# Designing a minibinder against an imm11 family protein

The target is an imm11 family protein from an unclassified Treponema.

Target sequence: MKIYILENEPENYRWLEYIGNWFDFFHGLNLIAKPLGTCEHVIRCKPIRDKKERVLGDYPVFSVPAISQRAKDVLEPYFGDYVEIFPLETGKLGKYYFMHIINALDCLDEAKSDIVYFSDHSGILKIKKTVFNSHLNDENSKIFVLKQDIGGNIYVNEQTKQLIEQSELEGFVFIELSELE

Starting binder, 75 residues: MKNNESRRYASESELEFIKENFAEYLKEFKKASPEEKKKMKKQIKELLLYGLLISQSKSVVDEVESFDKKIKAAE

Modelled complex:
Amino acid sequence: MKIYILENEPENYRWLEYIGNWFDFFHGLNLIAKPLGTCEHVIRCKPIRDKKERVLGDYPVFSVPAISQRAKDVLEPYFGDYVEIFPLETGKLGKYYFMHIINALDCLDEAKSDIVYFSDHSGILKIKKTVFNSHLNDENSKIFVLKQDIGGNIYVNEQTKQLIEQSELEGFVFIELSELE
Amino acid sequence: MKNNESRRYASESELEFIKENFAEYLKEFKKASPEEKKKMKKQIKELLLYGLLISQSKSVVDEVESFDKKIKAAE
């Protein structure tokens, strides 16, 4: 089973940035992969200052994953209960949504992985080599985060990659884990 | 074209924001009493996590790792 890190494409597409106090916003969202149910906060975004000649694409990620309307139409039925999707306030840029990933899996083999922890060992800073355990399967790997590293990478499987590519969605990058070594 | 240093690019404004906040916080941490440093550690963890949430780019991760080491050294 091939697993990829999902990222925005940084060279040919612009992305959004959050307007306002990010600290209060993240406390309100509780960036633990838990269902919110509803989102009472208005999440305002604007394009980054750079790359003014480029379009946003379908995955203009800043810090919380964001998707276009056409990506939502494809991905929301496919991801089902692994995500919650809420509108972003973007003014006249078109309709964009943040995609809150609630599928946190205990699938990291910490003993076999190459992990850099924070100095106080309070959590994972980065993972240099990712090894998954047997809790990962074809269904639960459509889109997920690590329960041990919820604020870290977003992972997807080959089926998700193929759906995005076959749907001609733009602005997604899929990084094979071997490329990080 | 190969860009081996970052697969996800932090904007210039995001990187500037992170660097400025980290530098300011380190300055205040170094001046803090031992009791104040204990209170500040929770805020430091939130700031480090904020940096990672802004971008997974190599440049941002390097700044977070550098800041983490500098805070440890100033304890």
């Amino acid at each position: 089973m091939k697993i990829y890190i999902l990222e925005n494409e940084p060279e040919n597409y612009r992305w959004l940035e959050y307007i306002g106090n990010w600290f209060d916003f993240f406390h309100g969202l509780n960036l633990i992969a838990k269902p919110l149910g509803t989102c009472e906060h208005v999440i305002r975004c604007k394009p980054i200052r750079d790359k003014k000649e480029r379009v946003l694409g379908d995955y203009p990620v800043f810090s919380v994953p964001a998707i276009s309307q056409r990506a939502k139409d494809v991905l929301e039925p496919y991801f089902g209960d692994y995500v919650e999707i809420f509108p972003l306030e973007t003014g006249k840029l078109g309709k964009y949504y943040f995609m809150h990933i609630i599928n946190a899996l205990d699938c990291l083999d910490e003993a076999k992985s190459d992990i850099v922890y924070f100095s106080d060992h309070s959590g994972i800073l980065k993972i240099k080599k990712t090894v998954f355990n047997s809790h990962l399967n074809d269904e639960n790997s459509k889109i997920f985060v690590l329960k041990q590293d919820i604020g870290g990478n977003i992972y997807v499987n080959e089926q998700t990659k193929q759906l995005i590519e076959q749907s001609e969605l733009e602005g997604f990058v899929f990084i094979e884990l071997s490329e990080l070594e | 074209m190969k860009n081996n240093e970052s697969r996800r690019y932090a904007s210039e404004s995001e990187l500037e924001f992170i660097k400025e906040n980290f530098a300011e916080y380190l300055k205040e941490f170094k001046k803090a009493s031992p009791e104040e440093k204990k209170k500040m550690k929770k805020q430091i963890k939130e700031l480090l996590l904020y940096g990672l949430l802004i971008s997974q780019s190599k440049s941002v991760v390097d700044e977070v790792e550098s800041f983490d080491k500098k805070i440890k050294a100033a304890e």

The structures are all predicted, and each verdict on binding is computed from those predicted interfaces, not measured in a laboratory.

## Helix 1 and the loop after helix 2

Round 1 makes two edits to the starting design, the first parent. Variant N21Y/Q56R, scored against the target: a predicted gain in affinity, so it becomes the parent. In the binder's helix 1, N21 has no steady target contact, while Y21 lightly touches target F23. In the loop after helix 2, the Q56 side chain hydrogen-bonds to the backbone of target G151. R56 instead bonds to the backbone of L125 and forms a salt bridge with D149, still resting on G152. The added charge pairing may help, but the whole pose shifts too, and the two edits can't be separated.

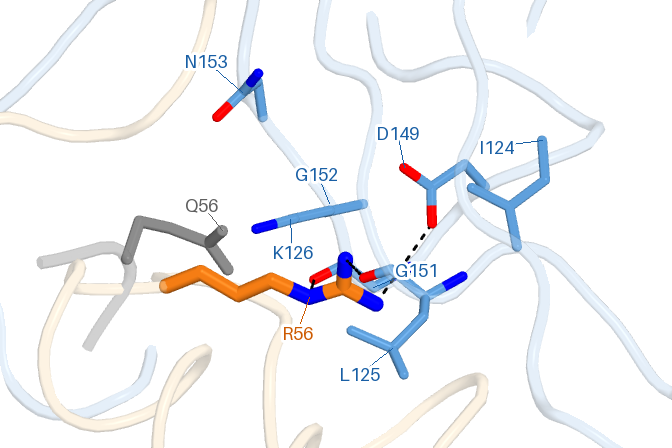
Close-up of Q56R near target L125, D149, G151 and G152, with the old side chain gray, the new one orange and the target's residues blue. Here and below, any dashes link polar atoms that lie close in one sampled model; the text follows the consensus of the predictions, so the two can differ.

Round 2 edits the N-terminal loop and all three helices. With N4T/Y21F/Y50H/V64Y, predicted binding weakens sharply, and the parent stays. N4, in the N-terminal loop, lies against target K129, L177 and L180, and its backbone pairs with K128. T4 keeps only L180. F21 meets target F23 more fully than Y21 did, and H50 still sits on I32. In helix 3, Y64 keeps F118 but loses L125. The lost contacts at positions 4 and 64 are the likeliest cause, though no variant isolates either.

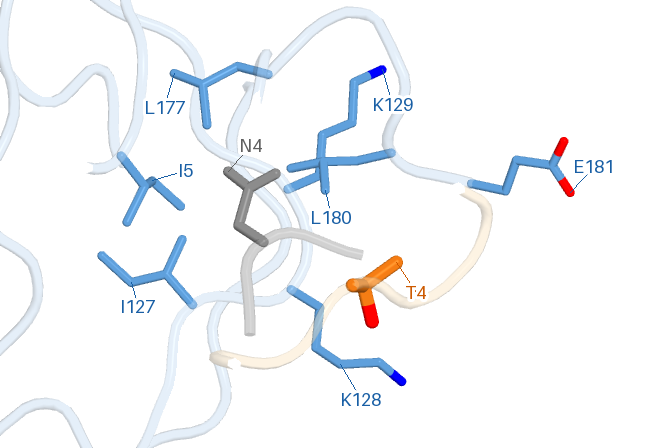
Close-up of N4T, with target K128, K129, L177 and L180 among the residues drawn.

## Helix 2 and the target's aromatic patch

Round 3 changes three helix 2 residues and one in helix 3. The K45P/L49T/Y50F/E65Q variant is predicted to bind more strongly, and it becomes the parent. Some contacts are given up: K45 loses its salt bridge with target D120, though P45 still rests on S122; T49 makes less contact than L49; and Q65 loses the salt bridge to K126 while staying on L125. In exchange, F50 moves from I32 onto target F23, F26 and H27. An aromatic ring suits that aromatic cluster, which may explain part of the gain. The pose shifts again, and binder Y9 now hydrogen-bonds to target K51.

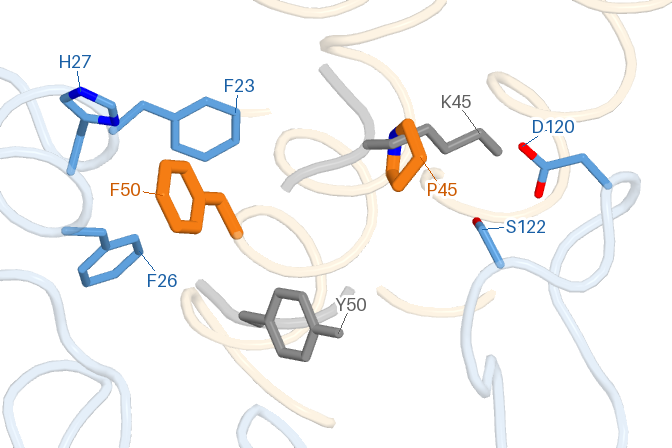
Close-up of Y50F and K45P, with the old binder laid onto the new pose and target F23, F26, H27, D120 and S122 drawn.

Round 4 edits helix 2 and helix 3. Variant F50G/K72T, scored against the target: a large predicted loss in affinity, and the parent stays. G50 has no side chain to fill the space on F23 and F26, and only grazes H27 and G151. T72 gains a hydrogen bond to target S119, where K72 made only slight contact. The emptied aromatic site is the likelier problem, and Y9 also loses its contacts with K51 as the pose moves.

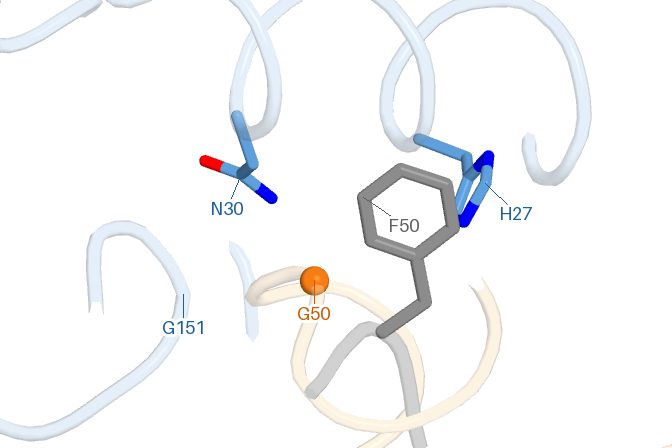
Close-up of F50G, with the old binder laid onto the new pose and target H27, N30 and G151 drawn.

Round 5 puts branched, greasy side chains at two neighboring helix 2 positions. With F50I/G51L, predicted binding weakens sharply, and the parent stays. I50 still reaches F23, F26 and H27, and L51 packs against F23 where G51 barely met it. Isoleucine lacks phenylalanine's flat ring, which may matter here, but the bulk added at 51 could equally be to blame. Elsewhere, S13 loses its hydrogen bond to target R49.

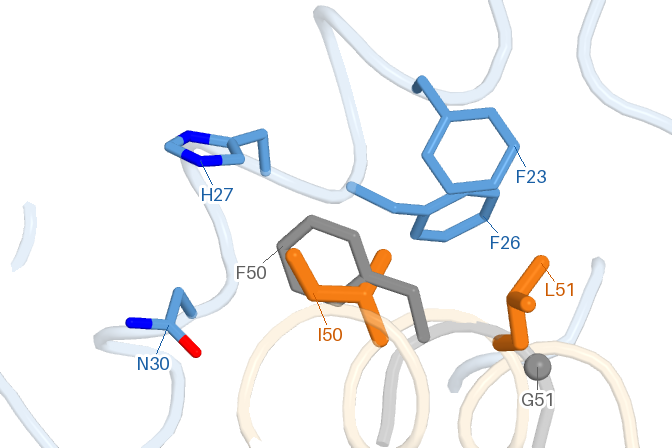
Close-up of F50I and G51L, with target F23, F26, H27 and N30 drawn.

## The N-terminal loop and helix 2

Round 6 pairs an edit in the N-terminal loop with one in helix 2. The E5K/L48M variant is predicted to bind more strongly, and it becomes the parent. E5 lightly touches target I175; K5 lies near E179, an opposite charge, which may favor the swap. M48 stays on F118, as L48 did. Nearby, binder R7 gains a salt bridge with target E7, while S6 trades its hydrogen bond to E7 for contact with P10.

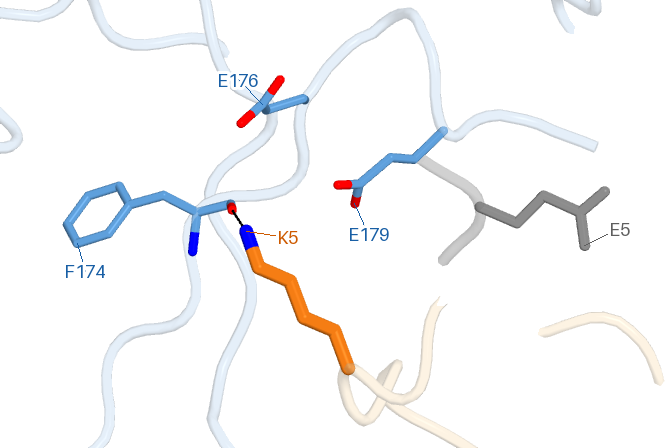
Close-up of E5K, with the old binder laid onto the new pose and target F174, E176 and E179 drawn.

Round 7 makes four edits, from helix 1 to the loop after helix 2. Variant E24K/P45L/F50I/R56G, scored against the target: a large predicted loss in affinity, and the parent stays. K24 has no steady target contact, and neither did E24. L45 keeps S122 and adds F118. I50 keeps F23, F26 and H27 but loses L31. G56 loses everything R56 had, namely the hydrogen bond to the backbone of G151 and the contact with G152. With no side chain at 56 to make that bond, a loss is unsurprising, though the share due to each edit is unknown.

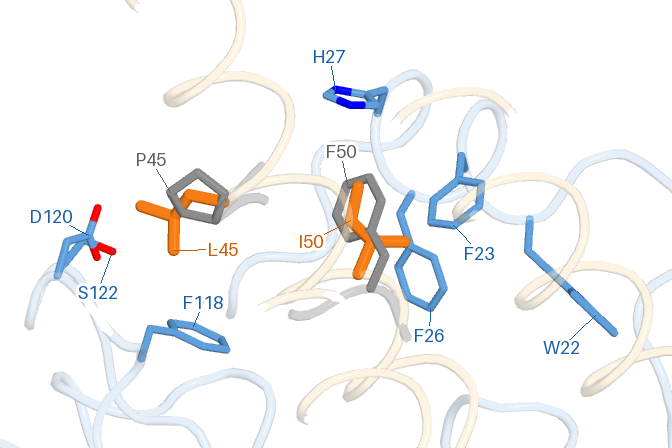
Close-up of F50I and P45L, with target W22, F23, F26, H27, F118, D120 and S122 drawn.

Round 8 returns to position 5 and adds an edit late in helix 2. With K5R/I54H, predicted binding weakens sharply, and the parent stays. I54 sits among target W22, F23 and F26. H54 leaves all three, bonding instead to the backbone of G152 and leaning on I154. A polar ring probably suits that greasy pocket poorly. R5 loses the light touch on E179, so position 5 may contribute as well.

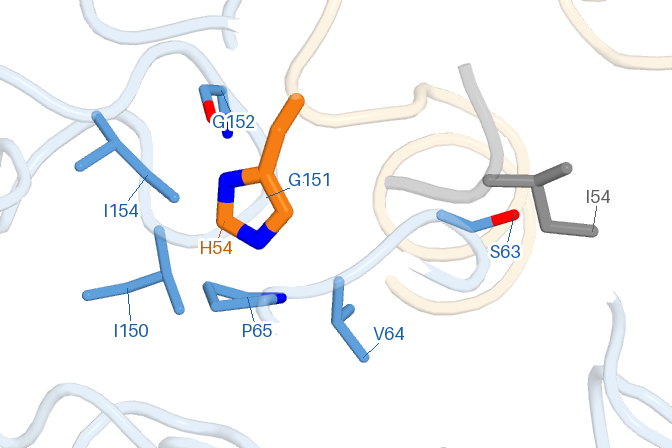
Close-up of I54H, with the old binder laid onto the new pose and target S63, G151, G152 and I154 among the residues drawn.

## Helices 2 and 3 against F118, S119 and L125

Round 9 places leucine in helix 2 and in helix 3. The G51L/D68L variant is predicted to bind far less strongly, and the parent stays. D68 hydrogen-bonds to target S119, both to its backbone and to the residue itself. Leucine's side chain can't make those bonds, a plausible reason for the loss. The model doesn't settle on a reliable pose, so the new contacts can't be read.

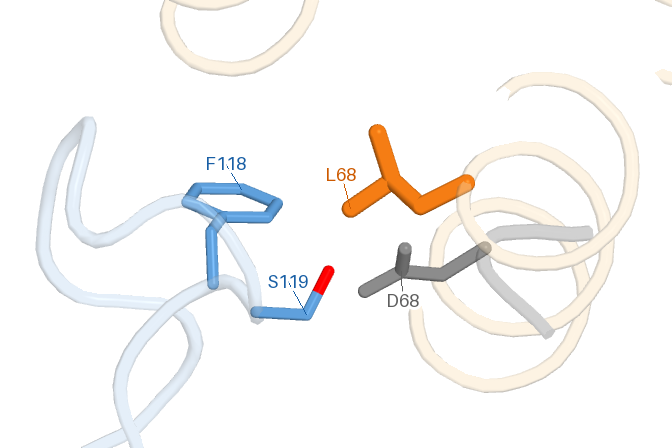
Close-up of D68L, with target F118 and S119 drawn.

Round 10 edits position 5 and the middle of helix 2. Variant K5A/L52F, scored against the target: a large predicted loss in affinity, and the parent stays. F52 still packs on target F118 and L125, as L52 did, so its own contacts don't explain the result. A5 loses the light touch on E179, and S6, R8 and S11 lose contacts with P10, E7 and W15. The larger ring may crowd the site, but that is only a guess.

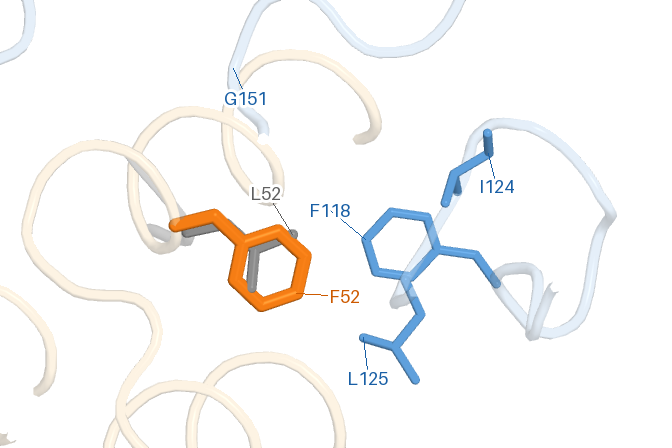
Close-up of L52F, with target F118, I124, L125 and G151 drawn.

Round 11 pairs a charge reversal in the N-terminal loop with a subtle change in helix 2. With R7E/I54L, predicted binding weakens sharply, and the parent stays. Binder R7 pairs with target E7 and packs on I175; a glutamate there has no steady contact, as expected when like charges face each other. L54 keeps W22 and the backbone bond to S63 but loses F23 and F26. Either edit could be responsible.

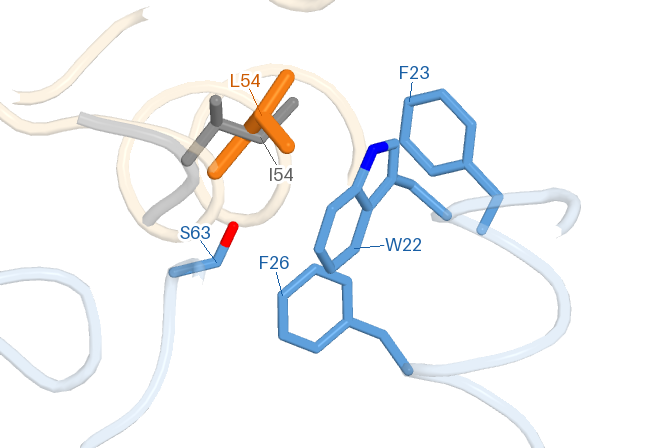
Close-up of I54L, with target W22, F23, F26 and S63 drawn.

Round 12 makes two helix 2 edits. The E46Y/L52D variant is predicted to bind far less strongly, and the parent stays. E46 hydrogen-bonds to target H27, and L52 packs on F118 and L125. Putting a charged aspartate against those greasy residues is a likely cost, but the predicted pose is too uncertain to show what replaces either contact.

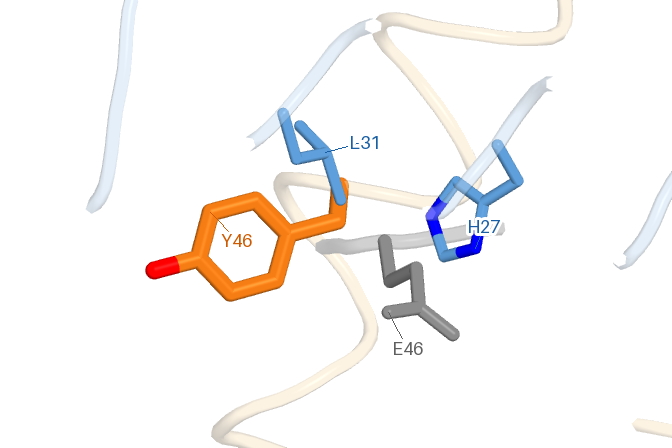
Close-up of E46Y, with target H27 and L31 drawn.

## Position 50 and the N-terminal loop

Round 13 edits helix 1 and helix 2. Variant E14Q/F50M, scored against the target: a predicted loss in affinity, and the parent stays. Q14 keeps W22 but swaps its hydrogen bond from W15 to S63. M50 holds F23 and F26 but loses H27 and L31, perhaps because a flexible chain covers less of the patch than a ring. R7 also loses its salt bridge with target E7.

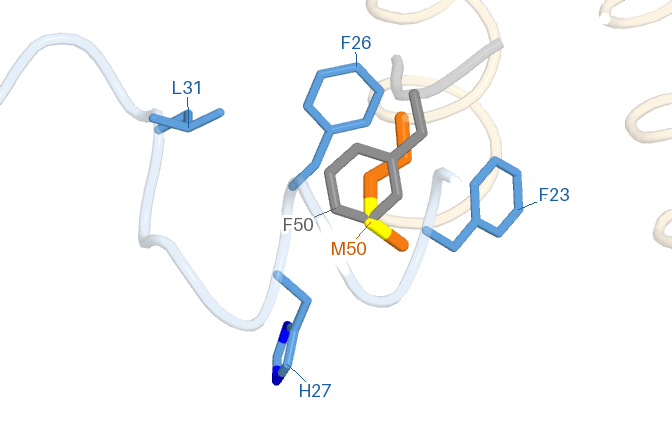
Close-up of F50M, with target F23, F26, H27 and L31 drawn.

Round 14 restores glutamate at position 5 and tries tyrosine at 50. With K5E/F50Y, predicted binding weakens, and the parent stays. Y50 keeps all four of F50's contacts and adds a hydrogen bond to H27, so contacts at 50 don't explain the loss. E5 moves from E179 to I175, and binder R7 loses its salt bridge with target E7. A negative charge beside this acidic edge may be the trouble.

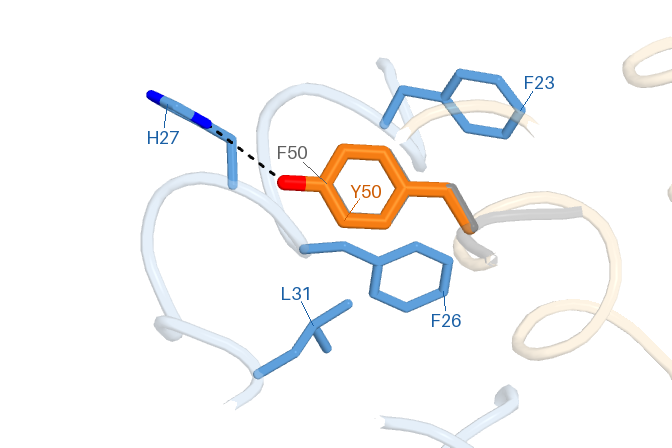
Close-up of F50Y, with target F23, F26, H27 and L31 drawn.

Round 15 edits the N-terminal loop and helix 3. The S6N/V61T variant is predicted to bind about as strongly, and the parent stays. N6 trades S6's contact with P10 for light touches on E7, P10, V173 and I175, while T61 remains on L125 as V61 did. Neither swap changes much at the interface.

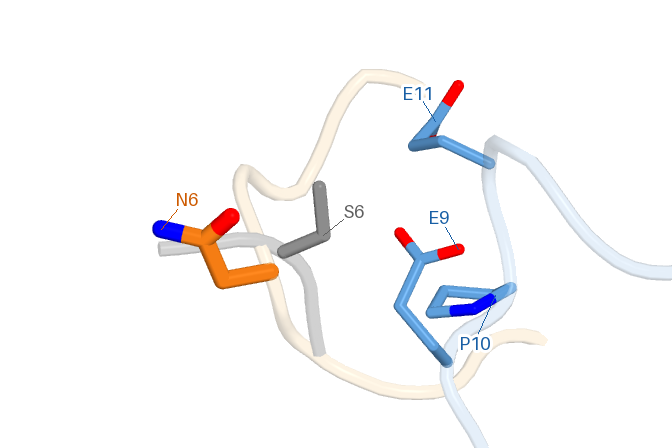
Close-up of S6N, with target E9, P10 and E11 drawn.

## The assembled interface

The best design is the parent from round 6, predicted to bind far more strongly than the starting design. It carries E5K, N21Y, K45P, L48M, L49T, Y50F, Q56R and E65Q.

Final binder: MKNNKSRRYASESELEFIKEYFAEYLKEFKKASPEEKKKMKKQIPELMTFGLLISRSKSVVDEVQSFDKKIKAAE

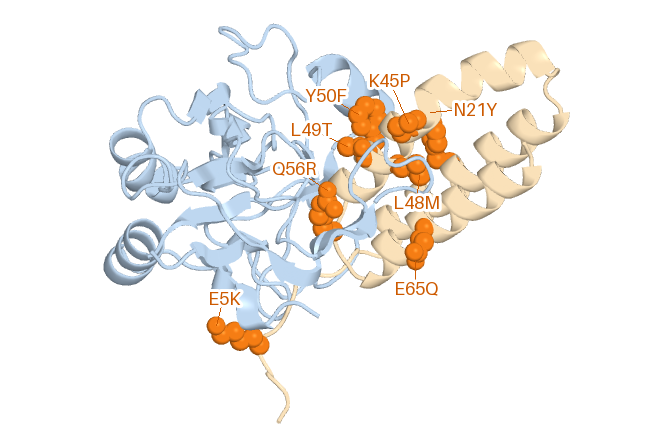
The whole final complex, with the target pale blue, the binder pale orange and the side chains that differ from the start shown as orange spheres.

## What this target wants from a binder

The predictions favor a greasy helix 2 face against the target's W22, F23, F26 and L31. Phenylalanine is the best residue seen at 50: glycine, isoleucine, methionine and tyrosine all came with losses, though always beside other edits. Isoleucine at 54 and leucine at 52 look similarly worth keeping, the latter against F118 and L125.

Around that core, polar groups need matching partners. The predictions favor arginine at 7 facing target E7, a side chain at 56 that can bond to the target's backbone, and aspartate at 68 for S119. Lysine at 5 looks better than glutamate near E179, although its light contact leaves that lesson tentative.

What to avoid is negative charge near target E7 and E179, polar or charged residues in the greasy pockets, and, more doubtfully, bulk at 51, where leucine appeared in two losing combinations. Positions 6 and 61 seem more forgiving, at least for the mild swaps tried together there.